Nanobody edits against cytochrome c oxidase assembly factor 6

The target is cytochrome c oxidase assembly factor 6 from Debaryomycetaceae: MGLFSGLTEVTVAPDKAQRVKCWDKRDRFFQCLDEHYIDNSLDKKELAKVNDKCGEIKKEFEEDCAASWVKYFQEKRFNDLVRQRYIAKLESEGAQPLPFKIEGVKK

The starting nanobody, numbered sequentially like the target, is: QVQLVESGGGLVQSGDSLRLSCTASGRTFGIDIMGWYRQAPGKRRELVADISISGSTSYADSVKGRFTISRDNTKDTVYLQMNSLKPEDTAVYYCNAFDFDEELDYWGKGTQVTVSS

Co-folded model of the target and the binder:
Amino acid sequence: MGLFSGLTEVTVAPDKAQRVKCWDKRDRFFQCLDEHYIDNSLDKKELAKVNDKCGEIKKEFEEDCAASWVKYFQEKRFNDLVRQRYIAKLESEGAQPLPFKIEGVKK
Amino acid sequence: QVQLVESGGGLVQSGDSLRLSCTASGRTFGIDIMGWYRQAPGKRRELVADISISGSTSYADSVKGRFTISRDNTKDTVYLQMNSLKPEDTAVYYCNAFDFDEELDYWGKGTQVTVSS
């Protein structure tokens, strides 16, 4: 069953259902991190606080997501926070947002 | 669009090694995760291994220590080194790529791996 001939809701559903569970747990874990002001959940200095305040939902996230996705989502969250704060800093100093994103044009 | 082309499948004997490769072409900007799933007859498609653009990996328990995934981001290519192959590794192996921002999967057509005892 190739992508063009076998891709149906039934054929893809187990992968999609697992992703929905993974993303739900990711979102709940990230909400817990936000509520406890934890920016970098992969920082060794933060691990004790992450486990203490968010350990139960973190375990669920790790159980429902592949290990690469668990790590990559946390890396992406932190990188997005850093980028968002940098943009906000530039805007507060009078910079104007670029009217379009050059790197995204070819998508 | 993104197209995925697998290579390296075949018929081998128990204990042998194979190396699968999968090359992404087209608009590959934004692909976050590439990896391999497999499906044996009568079974559900299962994750074998995947690797993110930053190098983080997952492995199914049944393949840990035997299979190694790696990625060359300059070639948009992922590799699966399969050592100590067993008859239970017999399956069609599918390359997968995922773009989180677009929430889009891309799938290869699959390559058959058959391990005889």

Every structure and binding outcome here comes from prediction rather than measurement.

In round 1, the S58R and D101Y variant is predicted to bind far worse than the starting design, which remains the template for editing. In the template, Ser58 of CDR2 hydrogen-bonds to target Ala67 and Ser68, and Asp101 of CDR3 forms a salt bridge with target Lys76. The variant cannot be placed reliably, and neither edit can be blamed alone.

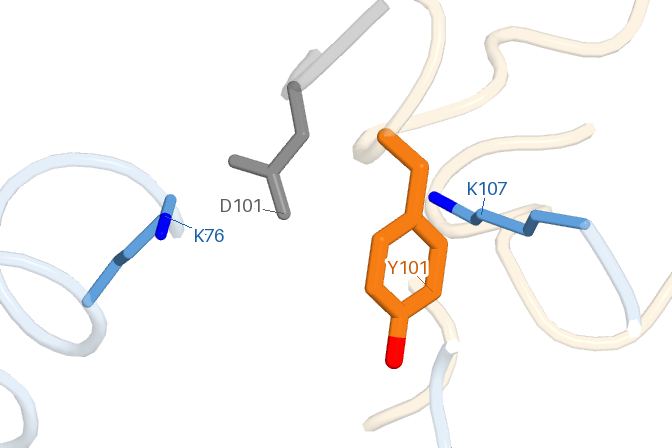
D101Y is shown with the old side chain gray, the new one orange, and target Lys76 and Lys107 blue. Each close-up shows one of several predicted models, with close polar atoms joined by dashes; a bond that most other predictions lack is treated as absent in the text.

In round 2, F98N and E103F in CDR3 make the nanobody a better predicted binder than the template. Phe98 lay against target Arg19, Trp23 and Trp69; the smaller, polar Asn98 keeps the Trp69 contact and hydrogen-bonds to Arg19. Glu103 met only target Trp23, whereas Phe103 also reaches Lys16, Arg19 and Val20, a helical surface whose hydrocarbon portions plausibly suit a ring.

The nanobody shifts, giving up CDR2 hydrogen bonds to the target backbone. Its framework now meets a target loop at Val12 and Ala13, with a backbone hydrogen bond from binder Arg45 to the latter. Both edits enter the template and share the credit.

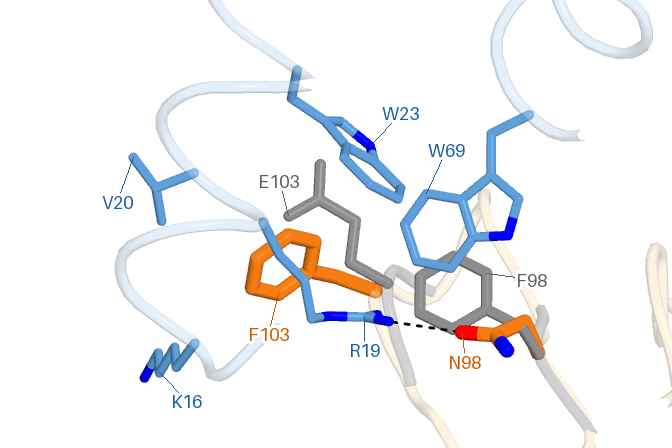
F98N and E103F are shown with target Lys16, Arg19, Val20, Trp23 and Trp69.

With I53V and D101N in place in round 3, predicted binding falls. Binder position 53 still rests on target Tyr72, and position 101 only grazes target Lys76 before and after. Binder Ser56 loses a hydrogen bond to target Glu75 while binder Ser58 gains bonds to target Ser68, so the contacts offer no clear explanation.

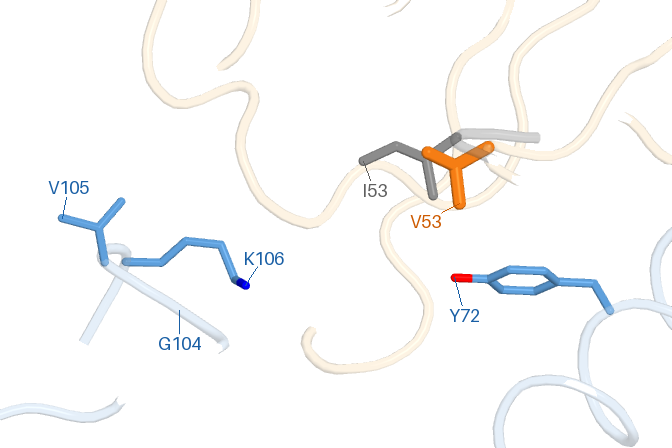
I53V is shown with target Tyr72, Gly104, Val105 and Lys106.

Next to the template, the F100W and D101E variant of round 4 is predicted to bind far worse. Binder Phe100 sits among target Trp23, Trp69, Tyr72 and Phe73, while Asp101 is peripheral. The variant has no dependable pose. Tryptophan may be too large for this aromatic cluster, although the edit is not isolated.

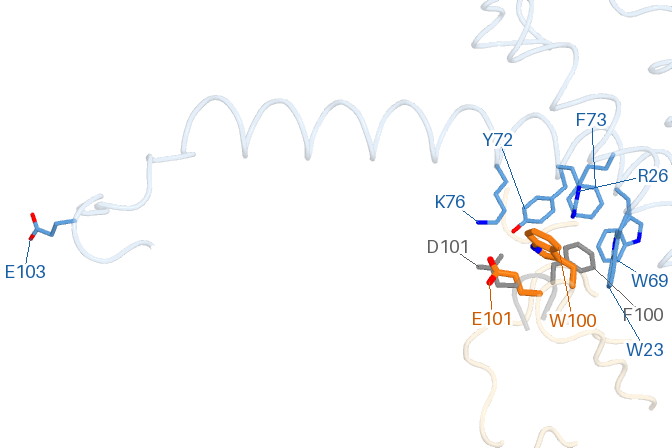
F100W and D101E are shown with target Trp23, Trp69, Tyr72, Phe73 and Lys76.

In round 5, D101S and D105I make for a much worse predicted binder. Ser101 holds no steady contact, and Ile105 touches target Arg19 as Asp105 did, but without a complementary charge. The nanobody moves, and its framework loses contact with target Val10, Thr11 and Val12. Removing acidic groups near basic target residues may be responsible.

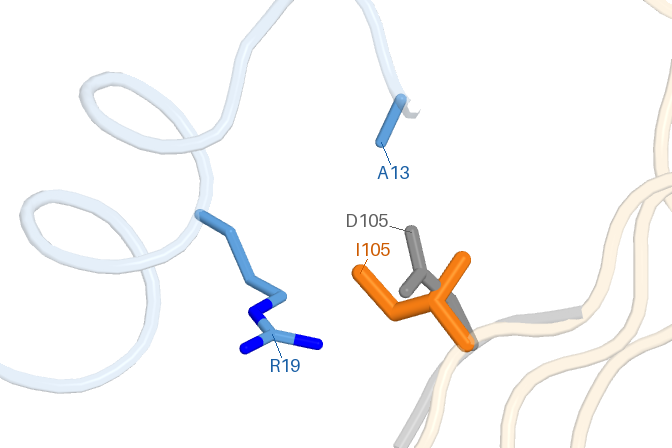
D105I is shown with target Ala13 and Arg19.

The binder bearing D105S in round 6 is predicted to underperform the template by a wide margin. Asp105 lies against target Arg19, and with serine there the complex is no longer well defined. This single edit suggests that the carboxylate beside the arginine matters.

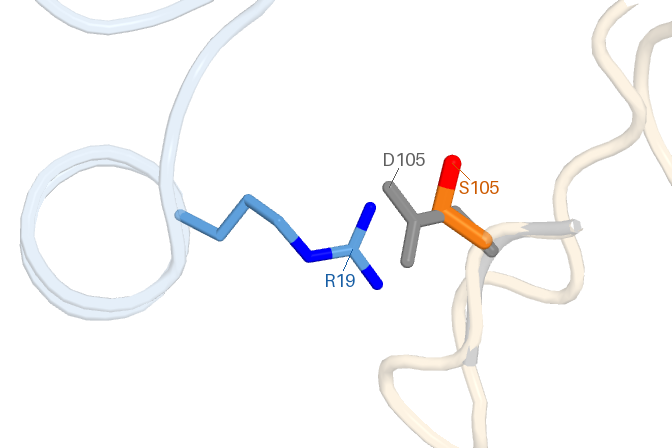
D105S is shown with target Arg19.

In round 7, the N98S and D105Y variant is expected to bind far worse. The edits replace both the amide that hydrogen-bonds to target Arg19 and the acid beside that arginine, and no reliable pose emerges. The result fits round 6, though the share due to N98S is unknown.

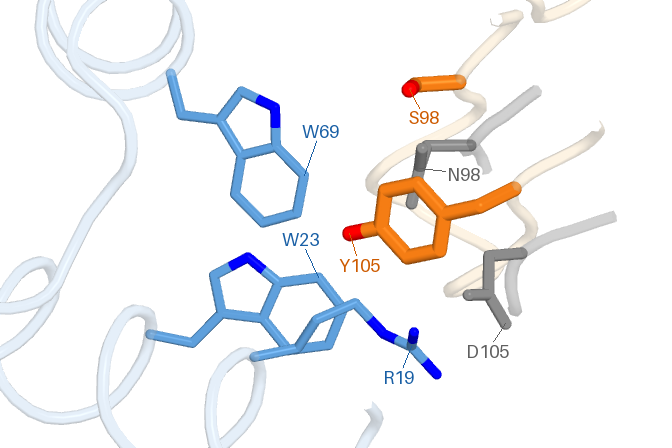
N98S and D105Y are shown with target Arg19, Trp23 and Trp69.

Relative to the template, I33F in round 8 makes the nanobody a better predicted binder. Ile33 of CDR1 touched target Trp69 and Tyr72; Phe33 keeps both and adds Ser68, probably because a broad ring covers this aromatic helix face more fully. The backbone of binder Phe100 gains a hydrogen bond to target Trp23, while CDR2 loses its hydrogen bonds to target Glu75. I33F is carried forward.

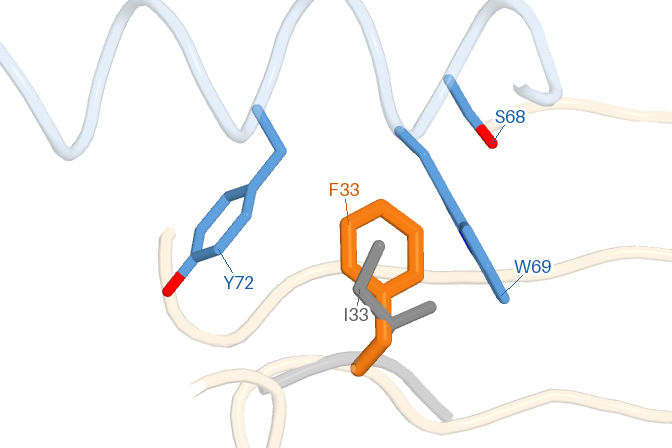
I33F is shown with target Ser68, Trp69 and Tyr72.

With F100W and D105N in place in round 9, computed binding falls sharply. One edit enlarges the ring in the target's aromatic cluster, and the other removes the charge beside target Arg19. Either could account for the variant's lack of a settled pose.

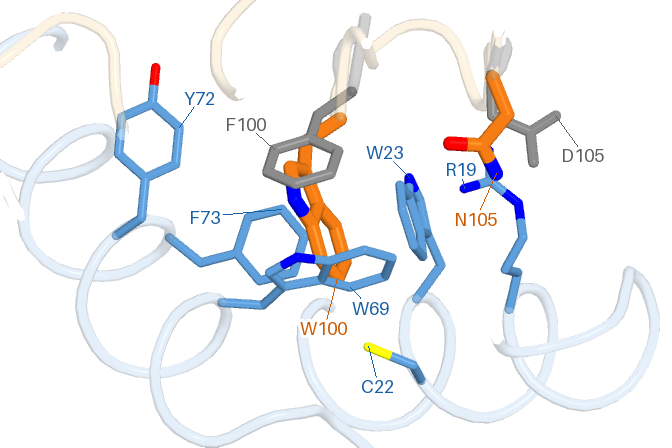
F100W and D105N are shown with target Arg19, Trp23, Trp69, Tyr72 and Phe73.

Next to the template, the F33Y and F100Y variant of round 10 is modelled to bind far worse. Both phenylalanines lie against target Trp69 and Tyr72, where added hydroxyls may lack room or hydrogen-bond partners. The variant's placement is too uncertain to check this.

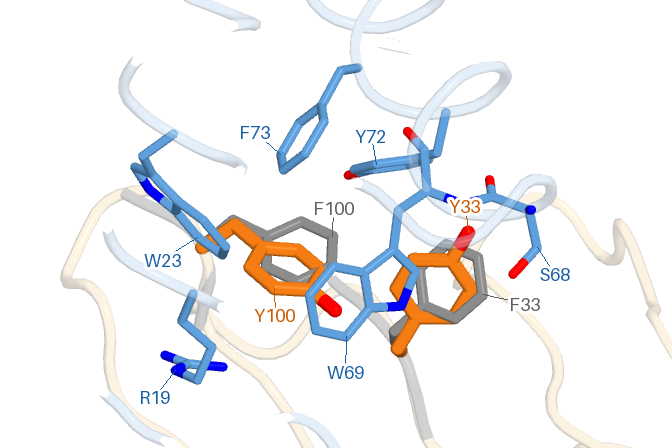
F33Y and F100Y are shown with target Trp23, Ser68, Trp69, Tyr72 and Phe73.

In round 11, F33I and D105E make for a worse predicted binder. Returning to Ile33 gives up the contact with target Ser68, while Glu105 stays against target Arg19 and forms a salt bridge with it. That bridge apparently does not offset the loss of the ring.

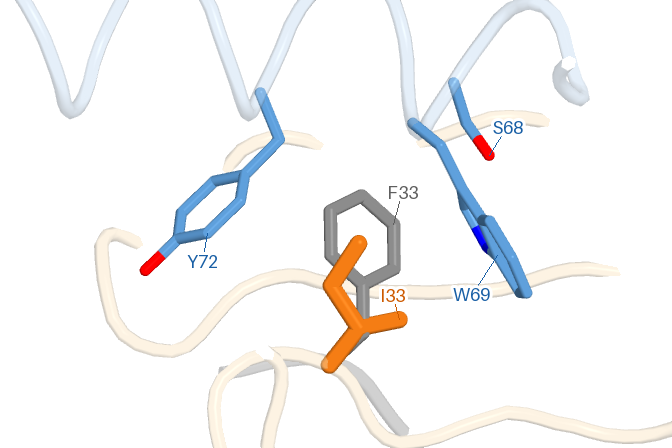
F33I is shown with target Ser68, Trp69 and Tyr72.

The binder bearing F33V and D105E in round 12 falls far short of the template in predicted binding. Glu105 again pairs with target Arg19, but Val33 only brushes target Trp69. Since this variant differs from the previous one only at position 33, the steeper drop likely reflects valine's shorter reach.

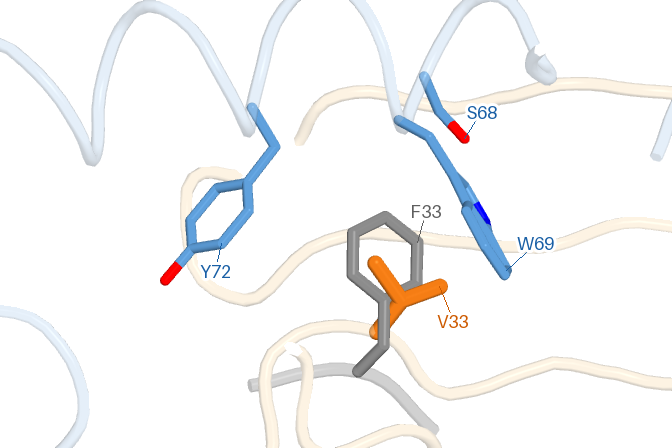
F33V is shown with target Ser68, Trp69 and Tyr72.

In round 13, the F103W variant is predicted to bind worse. Phe103 spans target Lys16, Arg19, Val20 and Trp23, whereas binder Trp103 keeps only the last of these. The backbone hydrogen bond from binder Phe100 to target Trp23 also disappears. The larger ring seems to fit this helix less well.

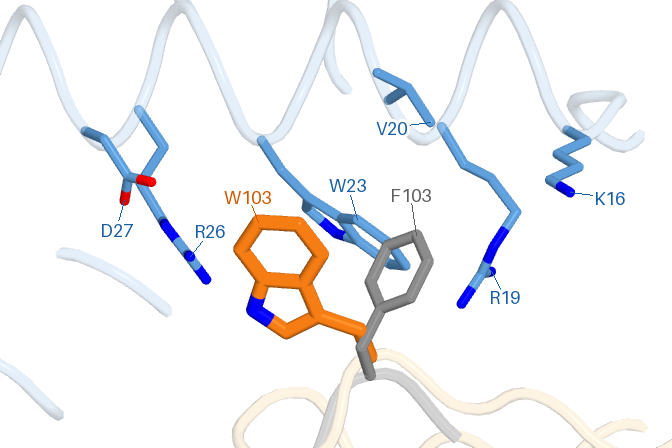
F103W is shown with target Lys16, Arg19, Val20 and Trp23.

Relative to the template, S52N and S54H in round 14 make the nanobody a better predicted binder. Asn52 lies against target Tyr72 as the serine did, and binder position 54 trades a marginal contact with target Glu75 for one with Tyr72. Binder Asn98 loses its hydrogen bond to target Arg19. These contacts do not explain the gain. Both CDR2 edits join the template.

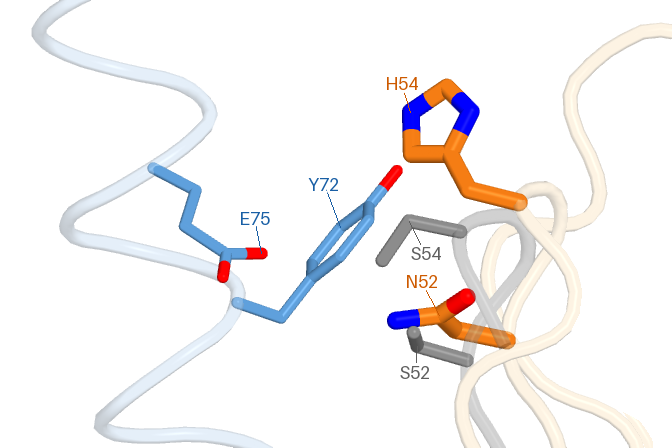
S52N and S54H are shown with target Tyr72 and Glu75.

With D101E in place in round 15, predicted binding stays about level, and the template is kept. Asp101 now has a salt bridge to target Lys76, whereas Glu101 finds no lasting partner, so that bridge appears dispensable. This points to F100W as the likelier problem in round 4, although the template has since changed.

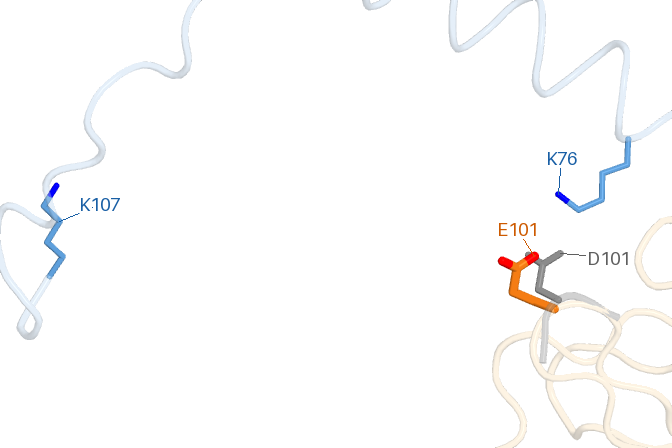
D101E is shown with target Lys76 and Lys107.

Next to the template, the D50F variant of round 16 is expected to bind far worse. Asp50 of CDR2 hydrogen-bonds to target Ser68. Phenylalanine cannot make that bond and adds bulk, either of which may explain why no credible pose is found.

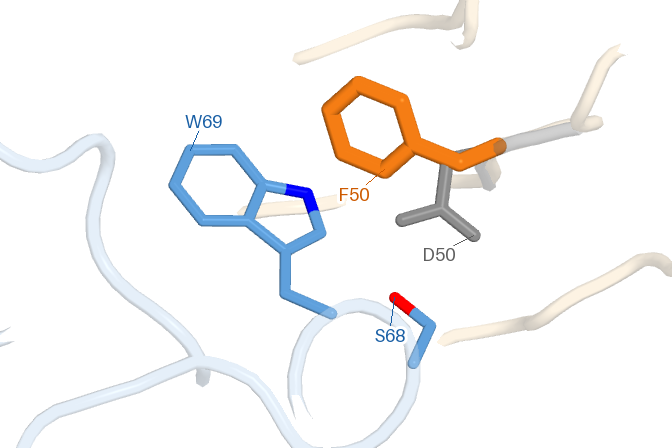
D50F is shown with target Ser68 and Trp69.

In round 17, N98T makes for a much worse predicted binder. Thr98 keeps the contact with target Trp69 and adds Trp23, but the nanobody shifts and its framework loses contacts with target Val12 and Ala13, including the backbone hydrogen bond from binder Arg45. The branched side chain may gain locally at the expense of the wider fit.

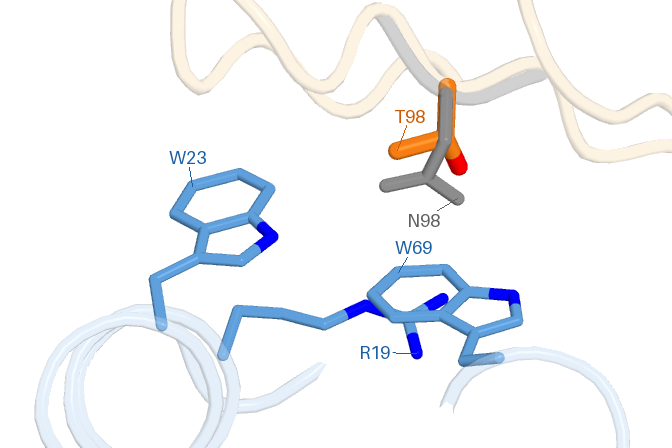
N98T is shown with target Arg19, Trp23 and Trp69.

The binder bearing D32S and D105F in round 18 is predicted to underperform the template severely. In the template, Asp32 hydrogen-bonds to target Tyr72 and Asp105 forms a salt bridge with target Arg19. The variant has no trustworthy placement. Losing the acid at 105 could suffice, so the cost of D32S is unresolved.

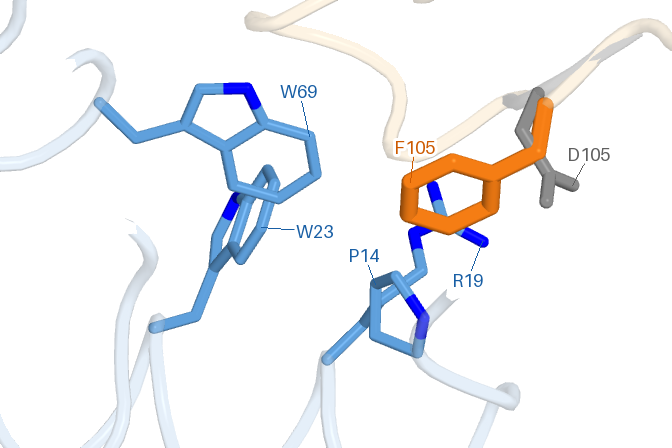
D105F is shown with target Pro14, Arg19, Trp23 and Trp69.

The best design is that of round 14, carrying I33F, S52N, S54H, F98N and E103F. Its interface is modelled with confidence, and it is predicted to bind far better than the start: QVQLVESGGGLVQSGDSLRLSCTASGRTFGIDFMGWYRQAPGKRRELVADINIHGSTSYADSVKGRFTISRDNTKDTVYLQMNSLKPEDTAVYYCNANDFDEFLDYWGKGTQVTVSS

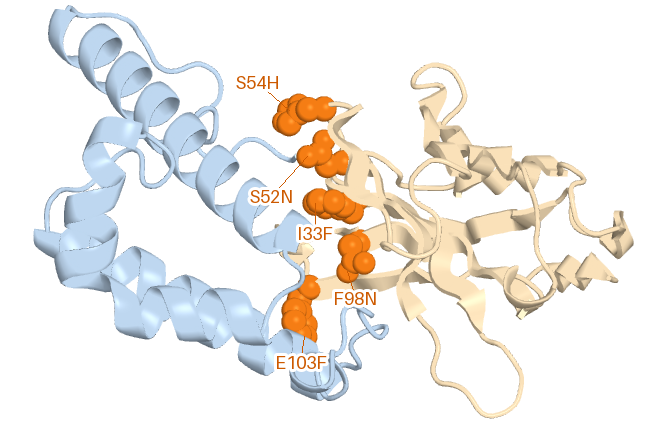
The final complex shows the target pale blue, the binder pale orange, and side chains that differ from the start as orange spheres.

The predictions favor phenylalanine at three binder positions: 33 against target Ser68, Trp69 and Tyr72; 100 within the aromatic cluster; and 103 along the target helix from Lys16 to Trp23. Around these rings they favor compact polar binder residues, namely Asp105 beside target Arg19, Asp50 at target Ser68 and Asn98 on target Trp69. Binder Asn52 and His54 are favored as a pair near target Tyr72, which binder Asp32 and Ile53 also contact, and position 101 accepts either acid. The favored pose lays the framework along the target loop from Val10 to Ala13, with hydrogen bonds between the backbones.

The predictions argue against smaller aliphatic residues at binder position 33, tryptophan at 103, threonine at 98, phenylalanine at 50 and loss of the negative charge at 105. Tyrosine at 33 and tyrosine or tryptophan at 100 also look unfavorable, though they appear only alongside other edits.